Q: The target is a DNA binding protein from unclassified Microviridae, possibly one domain of it: MRTNIFSVYDSKALCYGVPFFMATVGAAVRAFQDVANDVNSVINRHPMDFVLYKIGEFDDEKGIVESLQPFISLGHGGDFVKPVSGVLKMTEGVK

The starting nanobody, numbered sequentially along its chain, is: DVQLQESGGGLVQAGGSLRLSCAASGSISSFSYLGWWRQAPGKEREFVARIILGENIKLADSVKGRFTISIDSAENTLALQMNRLKPEDTAVYYCFADRSRSYWGQGTQVTVSS

Predicted complex (target, then binder):
């Protein structure tokens, strides 16, 4: 079985976060989307600063971590933050 | 193993158009990430366009407004429509797919003459 290795890169701190594992790319993207839309998260507050990467794969038959070259960007927080609907607030006269 | 096969490359004059296709040995829609990368001689492979979870589309700044990425469910292919081609678009174009394991195609040559 293979598992996939991900990290969230902080472009302001210039570092990759602690790697984490998910069975699929889709699972990691959905988890990242949920955090990006959580108003209490740092990713929601700074959505353009954080990038989800797939950085590697783990082969559990050989016990080998294989790094991707290149790392595959799966998007930054801003790619997944749902738009705030300003239209309703604008039509009610609130600014 | 999944095999990816690109087609549609060739020689075209600047300002012209090409449509690349990538066929997979399995369902193309089963992948979480589908994308196109390219590599010019002497340069690193660079991102061109991708679709995540069939909906989230991103293109490189250098191709925005000129290229369109799509999934053709009827043909079971990933497509890249390339319009208003420039000589700097000359490269080998690679299909890339990922869900549980990453796969690269063998590449198709696109050459844009001035």
């Amino acid at each position: 079985m293979r598992t996939n290795i991900f990290s969230v890169y902080d472009s302001k701190a210039l570092c990759y976060g602690v790697p984490f594992f998910m069975a699929t790319v889709g699972a990691a993207v959905r988890a990242f989307q949920d955090v990006a839309n959580d108003v209490n998260s740092v990713i929601n507050r700074h959505p353009m600063d954080f990038v989800l990467y797939k950085i590697g794969e783990f082969d559990d038959e050989k016990g080998i971590v294989e790094s991707l070259q290149p790392f595959i960007s799966l998007g930054h927080g801003g790619d997944f933050v749902k738009p705030v609907s300003g239209v309703l607030k604008m039509t009610e006269g609130v600014k | 193993d999944v095999q990816l096969q690109e087609s549609g490359g060739g020689l075209v004059q600047a300002g012209g158009s090409l449509r690349l296709s990538c066929a997979a040995s399995g369902s193309i829609s089963s992948f979480s990430y589908l994308g196109w990368w390219r590599q010019a001689p002497g340069k690193e492979r660079e991102f061109v366009a991708r679709i995540i979870l069939g909906e989230n589309i991103k293109l490189a700044d250098s191709v925005k407004g000129r290229f369109t990425i799509s999934i053709d469910s009827a043909e079971n292919t990933l497509a890249l429509q390339m319009n208003r081609l420039k000589p700097e678009d000359t490269a080998v174009y690679y299909c890339f797919a990922d869900r549980s394991r990453s796969y690269w195609g063998q590449g198709t040559q696109v050459t844009v003459s001035s």

A: All structures and binding outcomes here are computed predictions, with none measured by experiment.

Q: What happens when the binder takes N56→D in CDR2 and F96→V in CDR3?

A: The mutant comes out far behind the starting design in the prediction. N56 hydrogen-bonds to the backbone of target D79 and rests against target F80, while F96 lies against target I72. The mutant cannot be placed reliably, so its contacts are unknown. Aspartate may repel D79 and valine may fall short of I72, but their effects cannot be separated.

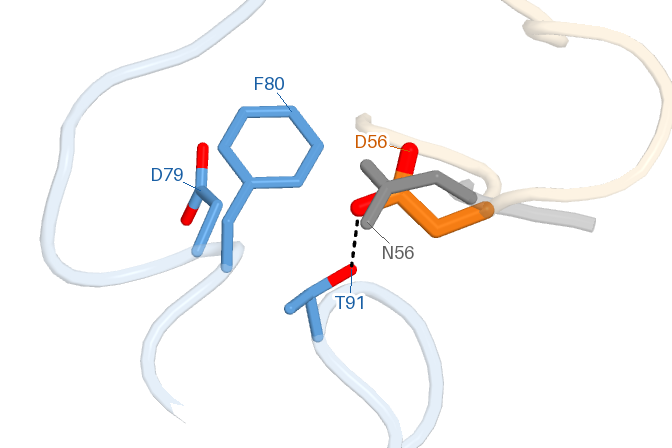
N56→D near target D79 and F80, with the old side chain gray, the new one orange and target residues blue. These views use one predicted model apiece and draw its polar contacts as dashes; the description keeps to bonds found in a majority of the models.

Q: And I52→L, in CDR2?

A: This is a better predicted binder and becomes the running best. Both side chains meet target V29 and L74, but leucine branches farther from the backbone, which may suit that hydrophobic patch. Elsewhere, binder W104 gains contact with target P70, while binder N56 loses its hydrogen bond and most of its contact with F80.

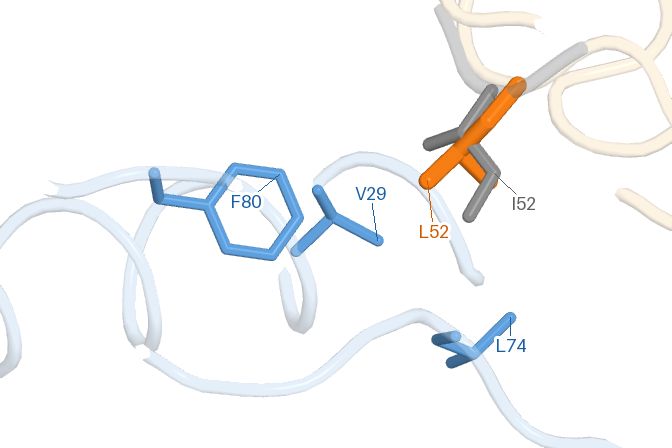
I52→L with target V29, L74 and F80.

Q: With leucine in place, what does L52→Q do?

A: It is predicted to weaken binding greatly. Leucine sits against target V29 and L74, whereas glutamine yields no dependable model of the complex. Those nonpolar side chains offer an amide no hydrogen-bond partner, which probably makes it costly to bury.

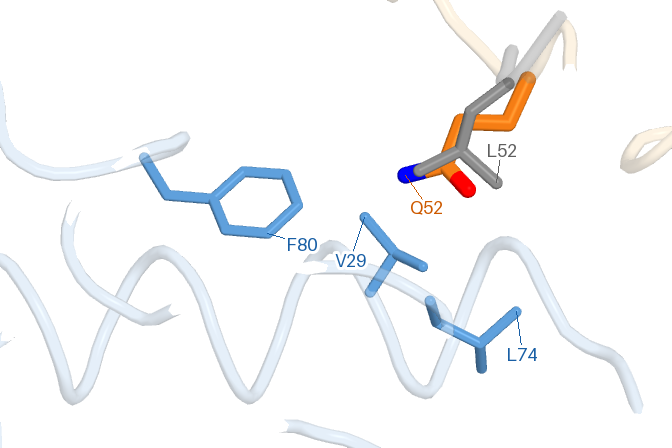
L52→Q with target V29, L74 and F80.

Q: How does D98→N in CDR3 fare?

A: The modelled interaction gets much weaker. D98 touches target V25 and forms a salt bridge with target K54, although the negative target E57 is also close. With asparagine, the binder's position is uncertain. The shape is nearly unchanged, so the likely loss is the charge that pairs with K54.

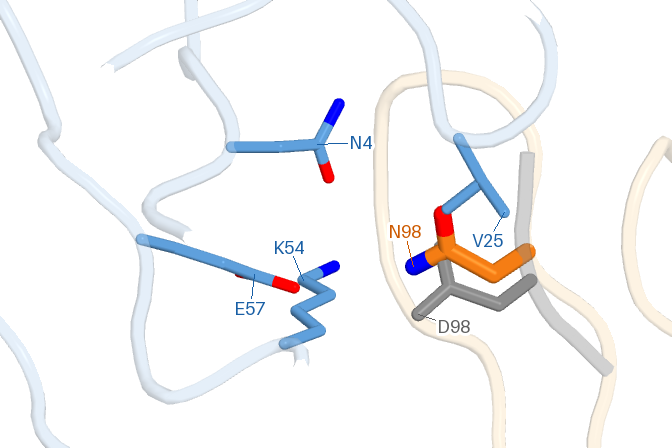
D98→N with target N4, V25, K54 and E57.

Q: What about S32→G in CDR1 together with S102→P in CDR3?

A: The predicted effect is negative. S32 contacts target V25 and hydrogen-bonds to the backbone of target G26, and glycine only grazes them. S102 bonds to target E57 through both backbone and side chain, while proline, with no backbone NH or hydroxyl, keeps neither bond. Binder W37 also leaves target P70 and I72. Gains elsewhere, including a salt bridge from binder R50 to target D79, apparently do not compensate. Either change could be responsible.

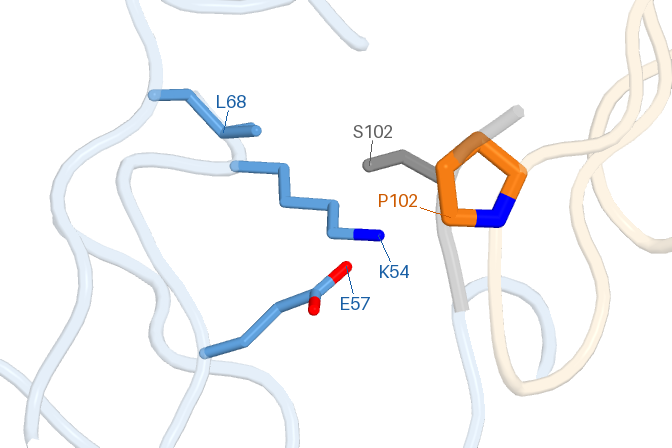
S102→P with target K54, E57 and L68.

Q: What comes of L52→F with F96→I?

A: This is a far poorer predicted binder, with no trustworthy arrangement on the target. A ring may crowd the space L52 fills beside target V29 and L74, or isoleucine may cover target I72 less well than F96 does. The pair leaves both explanations open.

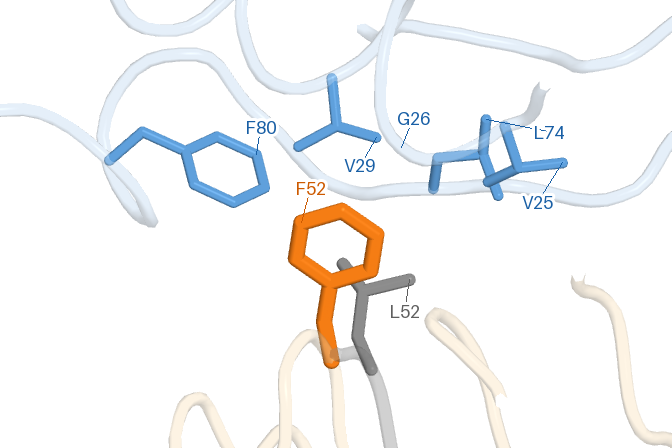
L52→F with target V25, G26, V29, L74 and F80.

Q: And R99→M with S100→L, both in CDR3?

A: In the prediction, the mutant falls far behind. Methionine keeps arginine's contact with target T24 and its backbone-to-backbone hydrogen bond with target V25. Both new residues bond through their backbones to target N4, as S100 does. Binder W104 loses target P70, but the contacts otherwise explain little of the drop.

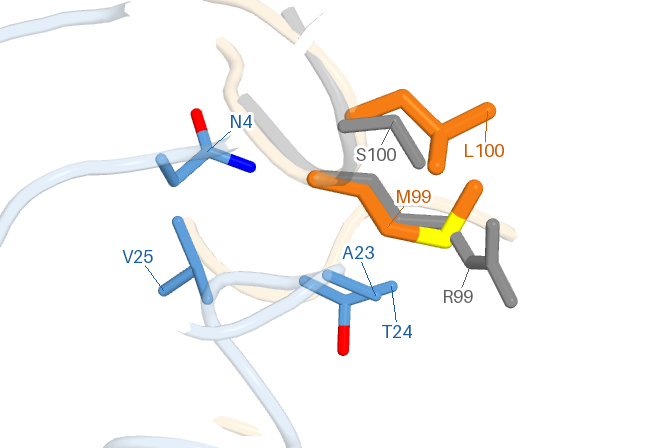
R99→M and S100→L with target N4, A23, T24 and V25.

Q: What does R101→I in CDR3 give?

A: A large weakening of predicted binding. R101 lies against target R2, bringing positive charges together, and isoleucine keeps the contact without the charge. The contacts do not explain this result, but they show that removing an apparent repulsion need not help.

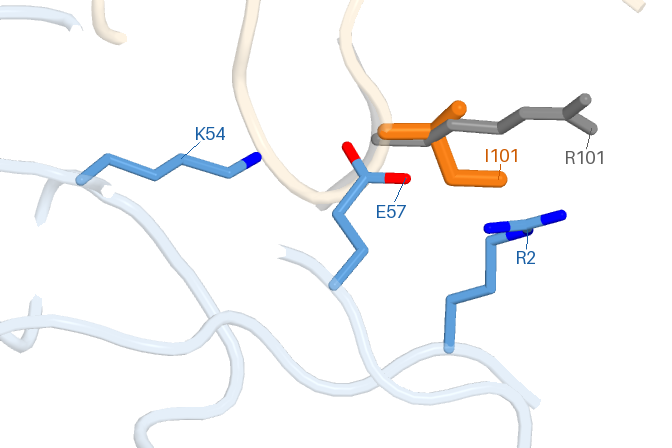
R101→I with target R2, K54 and E57.

Q: How about S100→K?

A: The modelled interaction becomes far weaker. The backbone bond to target N4 survives, and binder S102 gains a hydrogen bond to target K54. However, binder R99 loses its hold on target T24 and V25, and binder D98 sits less snugly against K54. The long, charged side chain seems to disturb the surrounding loop.

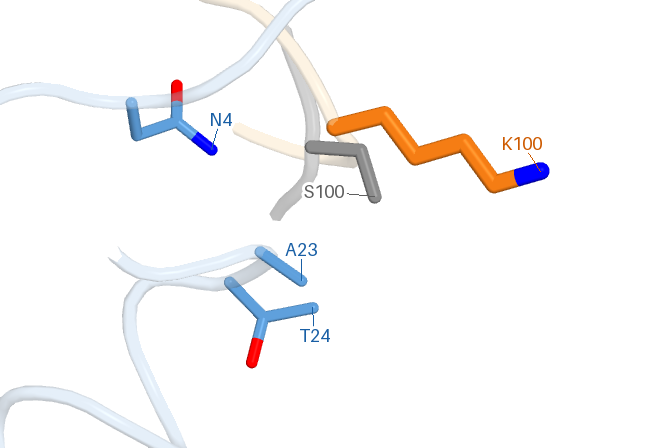
S100→K with target N4, A23 and T24.

Q: What happens with N56→R and S102→A?

A: The mutant comes out ahead in the prediction, and both changes join the running best. Where N56 only brushes target F80, arginine lies against it and restores the hydrogen bond to the backbone of target D79. Its length and positive charge plausibly suit this aromatic and acidic spot. Alanine gives up serine's side-chain bond to target E57 but keeps the backbone bond. Neither change can be credited alone.

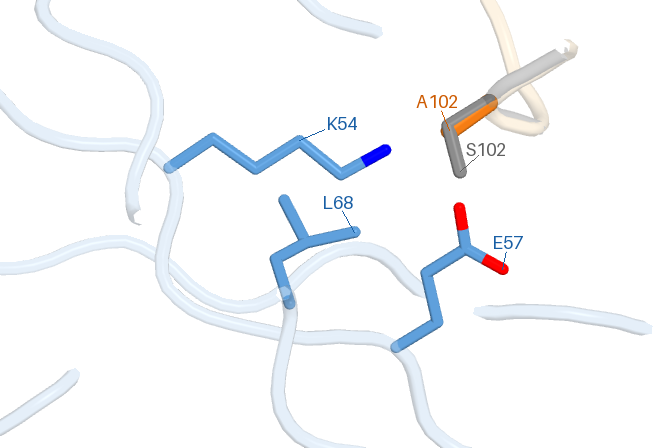
S102→A with target K54, E57 and L68.

Q: What does S100→A do?

A: Predicted binding is about the same, so serine stays. Both residues bond to target N4 through the backbone, and the hydroxyl appears dispensable. Taken with the lysine and leucine mutants, this suggests that small size matters here.

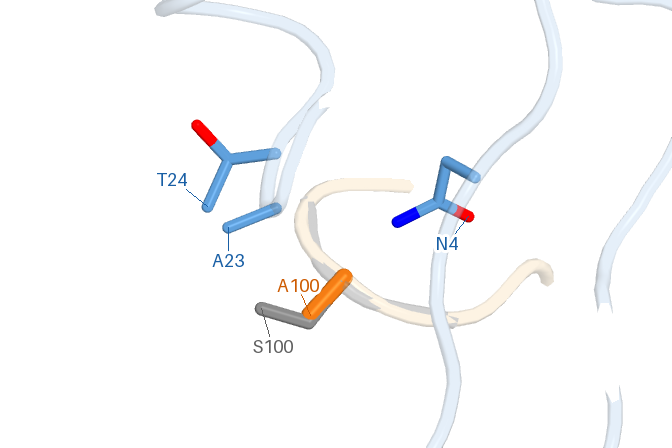
S100→A with target N4, A23 and T24.

Q: And L52→V?

A: The predicted effect is strongly negative. In the running best, L52 reaches target V29, L74 and F80, but valine reaches only V29. Binder W104 also loses target P70, although binder R56 gains a hydrogen bond to target Q33. Valine is hydrophobic but probably too short to span the patch.

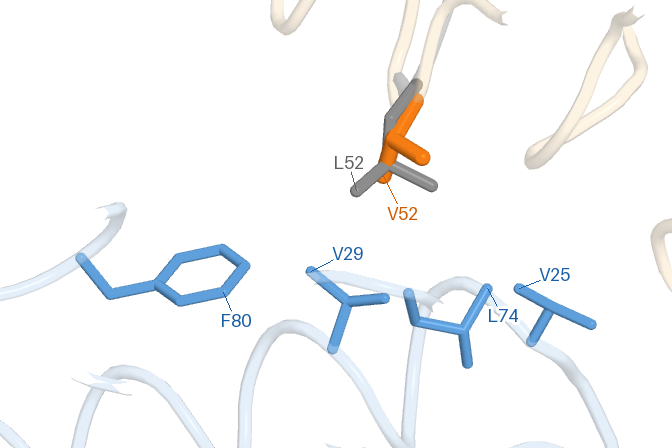
L52→V with target V25, V29, L74 and F80.

Q: How do R101→Q and A102→W fare together?

A: They make a much poorer predicted binder. Glutamine stays against target R2 and makes a backbone bond to target E57. Tryptophan loses alanine's backbone bond to E57 and spreads across target G56, E57, E66, S67 and L68, yet the wider contact brings no net benefit. Given the isoleucine result, losing R101 may be enough to explain the drop, so tryptophan's own effect is unclear.

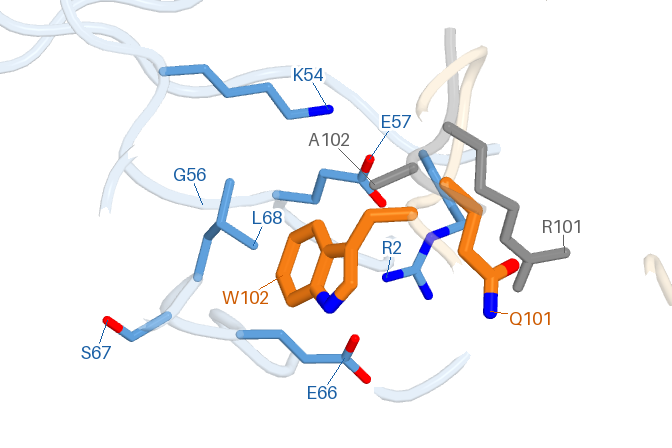
R101→Q and A102→W with target R2, E57, E66, S67 and L68.

Q: What about S32→D?

A: It is predicted to strengthen binding, and it is carried into the running best. Aspartate keeps serine's contact with target V25 and its hydrogen bond to the backbone of target G26, and it fits more closely against G26. These residues begin a helix, where free backbone NH groups often favor a negative side chain, which may explain the gain.

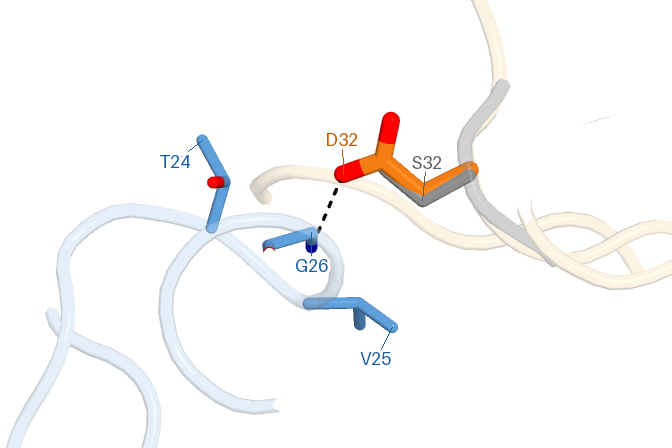
S32→D with target T24, V25 and G26.

Q: What comes of D98→M with R101→Q?

A: The modelled interaction weakens sharply. Methionine touches target V25, K54 and I72 but cannot form aspartate's salt bridge with K54. Glutamine leaves target R2 and only skims E57, and binder W104 loses target P70. New hydrogen bonds from binder R56 and S100 do not appear to make up for this. The result agrees with the single changes at 98 and 101, without showing which matters more.

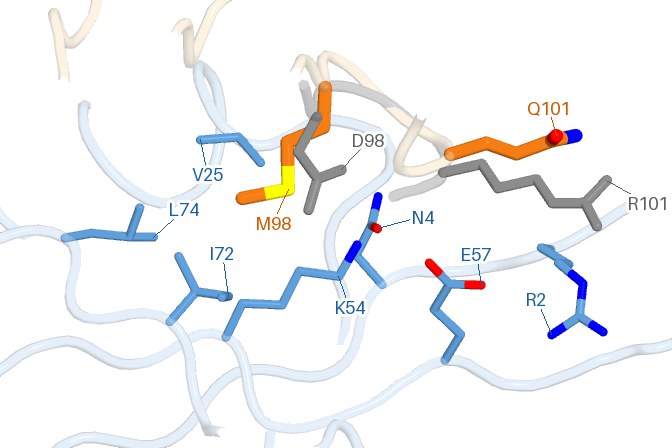
D98→M and R101→Q with target R2, V25, K54, E57 and I72.

Q: And D32→P with R99→V?

A: This mutant ends up well behind in the prediction. Proline still touches target V25 and G26 but loses aspartate's hydrogen bond. Valine keeps the backbone bond to V25 but loses arginine's contact with target T24, and binder W104 comes away from target P70. Either change, or both, could account for the loss.

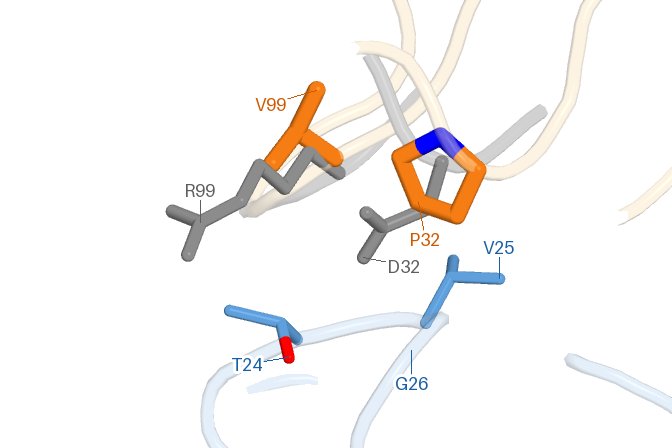
D32→P and R99→V with target T24, V25 and G26.

Q: Which design is best overall?

A: The one carrying S32→D, I52→L, N56→R and S102→A. It is a far better predicted binder than the start, and its interface is modelled with confidence: DVQLQESGGGLVQAGGSLRLSCAASGSISSFDYLGWWRQAPGKEREFVARILLGERIKLADSVKGRFTISIDSAENTLALQMNRLKPEDTAVYYCFADRSRAYWGQGTQVTVSS

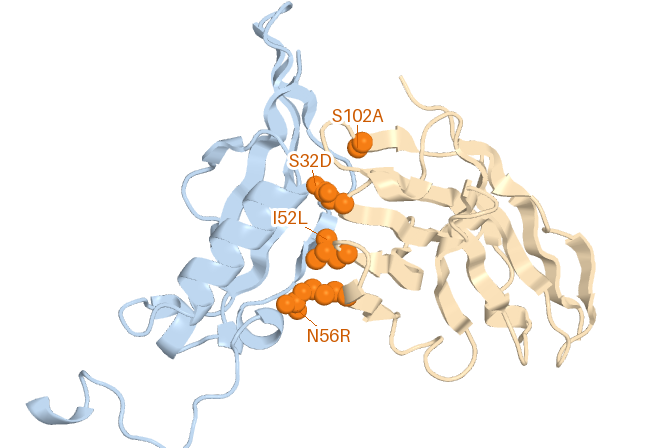
The final complex, with the target pale blue, the binder pale orange and side chains that differ from the start as orange spheres.

Q: What does this target want from a binder?

A: The predictions favor a close hydrophobic fit with well-placed polar anchors. At binder position 52, leucine suits target V29 and L74 better than isoleucine, and far better than shorter valine or polar glutamine. Binder Y33, W37 and F96 cover target I72, with W37 and W104 against P70 and L53 against V29. Of these, only F96 is varied, and always alongside another change.

The favored anchors are aspartate at binder 32, facing the helix start at target G26, and aspartate at binder 98, pairing with target K54. Arginine at binder 56, by target D79 and F80, is favored in combination with alanine at 102.

In CDR3, the predictions favor keeping backbone bonds to target N4, V25 and E57, a small residue at binder 100, and arginine at 101 despite target R2 nearby. Arginine at 99 is also worth keeping, though the evidence comes only from paired changes. They argue against neutralizing D98, replacing R101 or lengthening the side chain at 100 and, less certainly, against proline at 32 or 102 and smaller side chains at 96.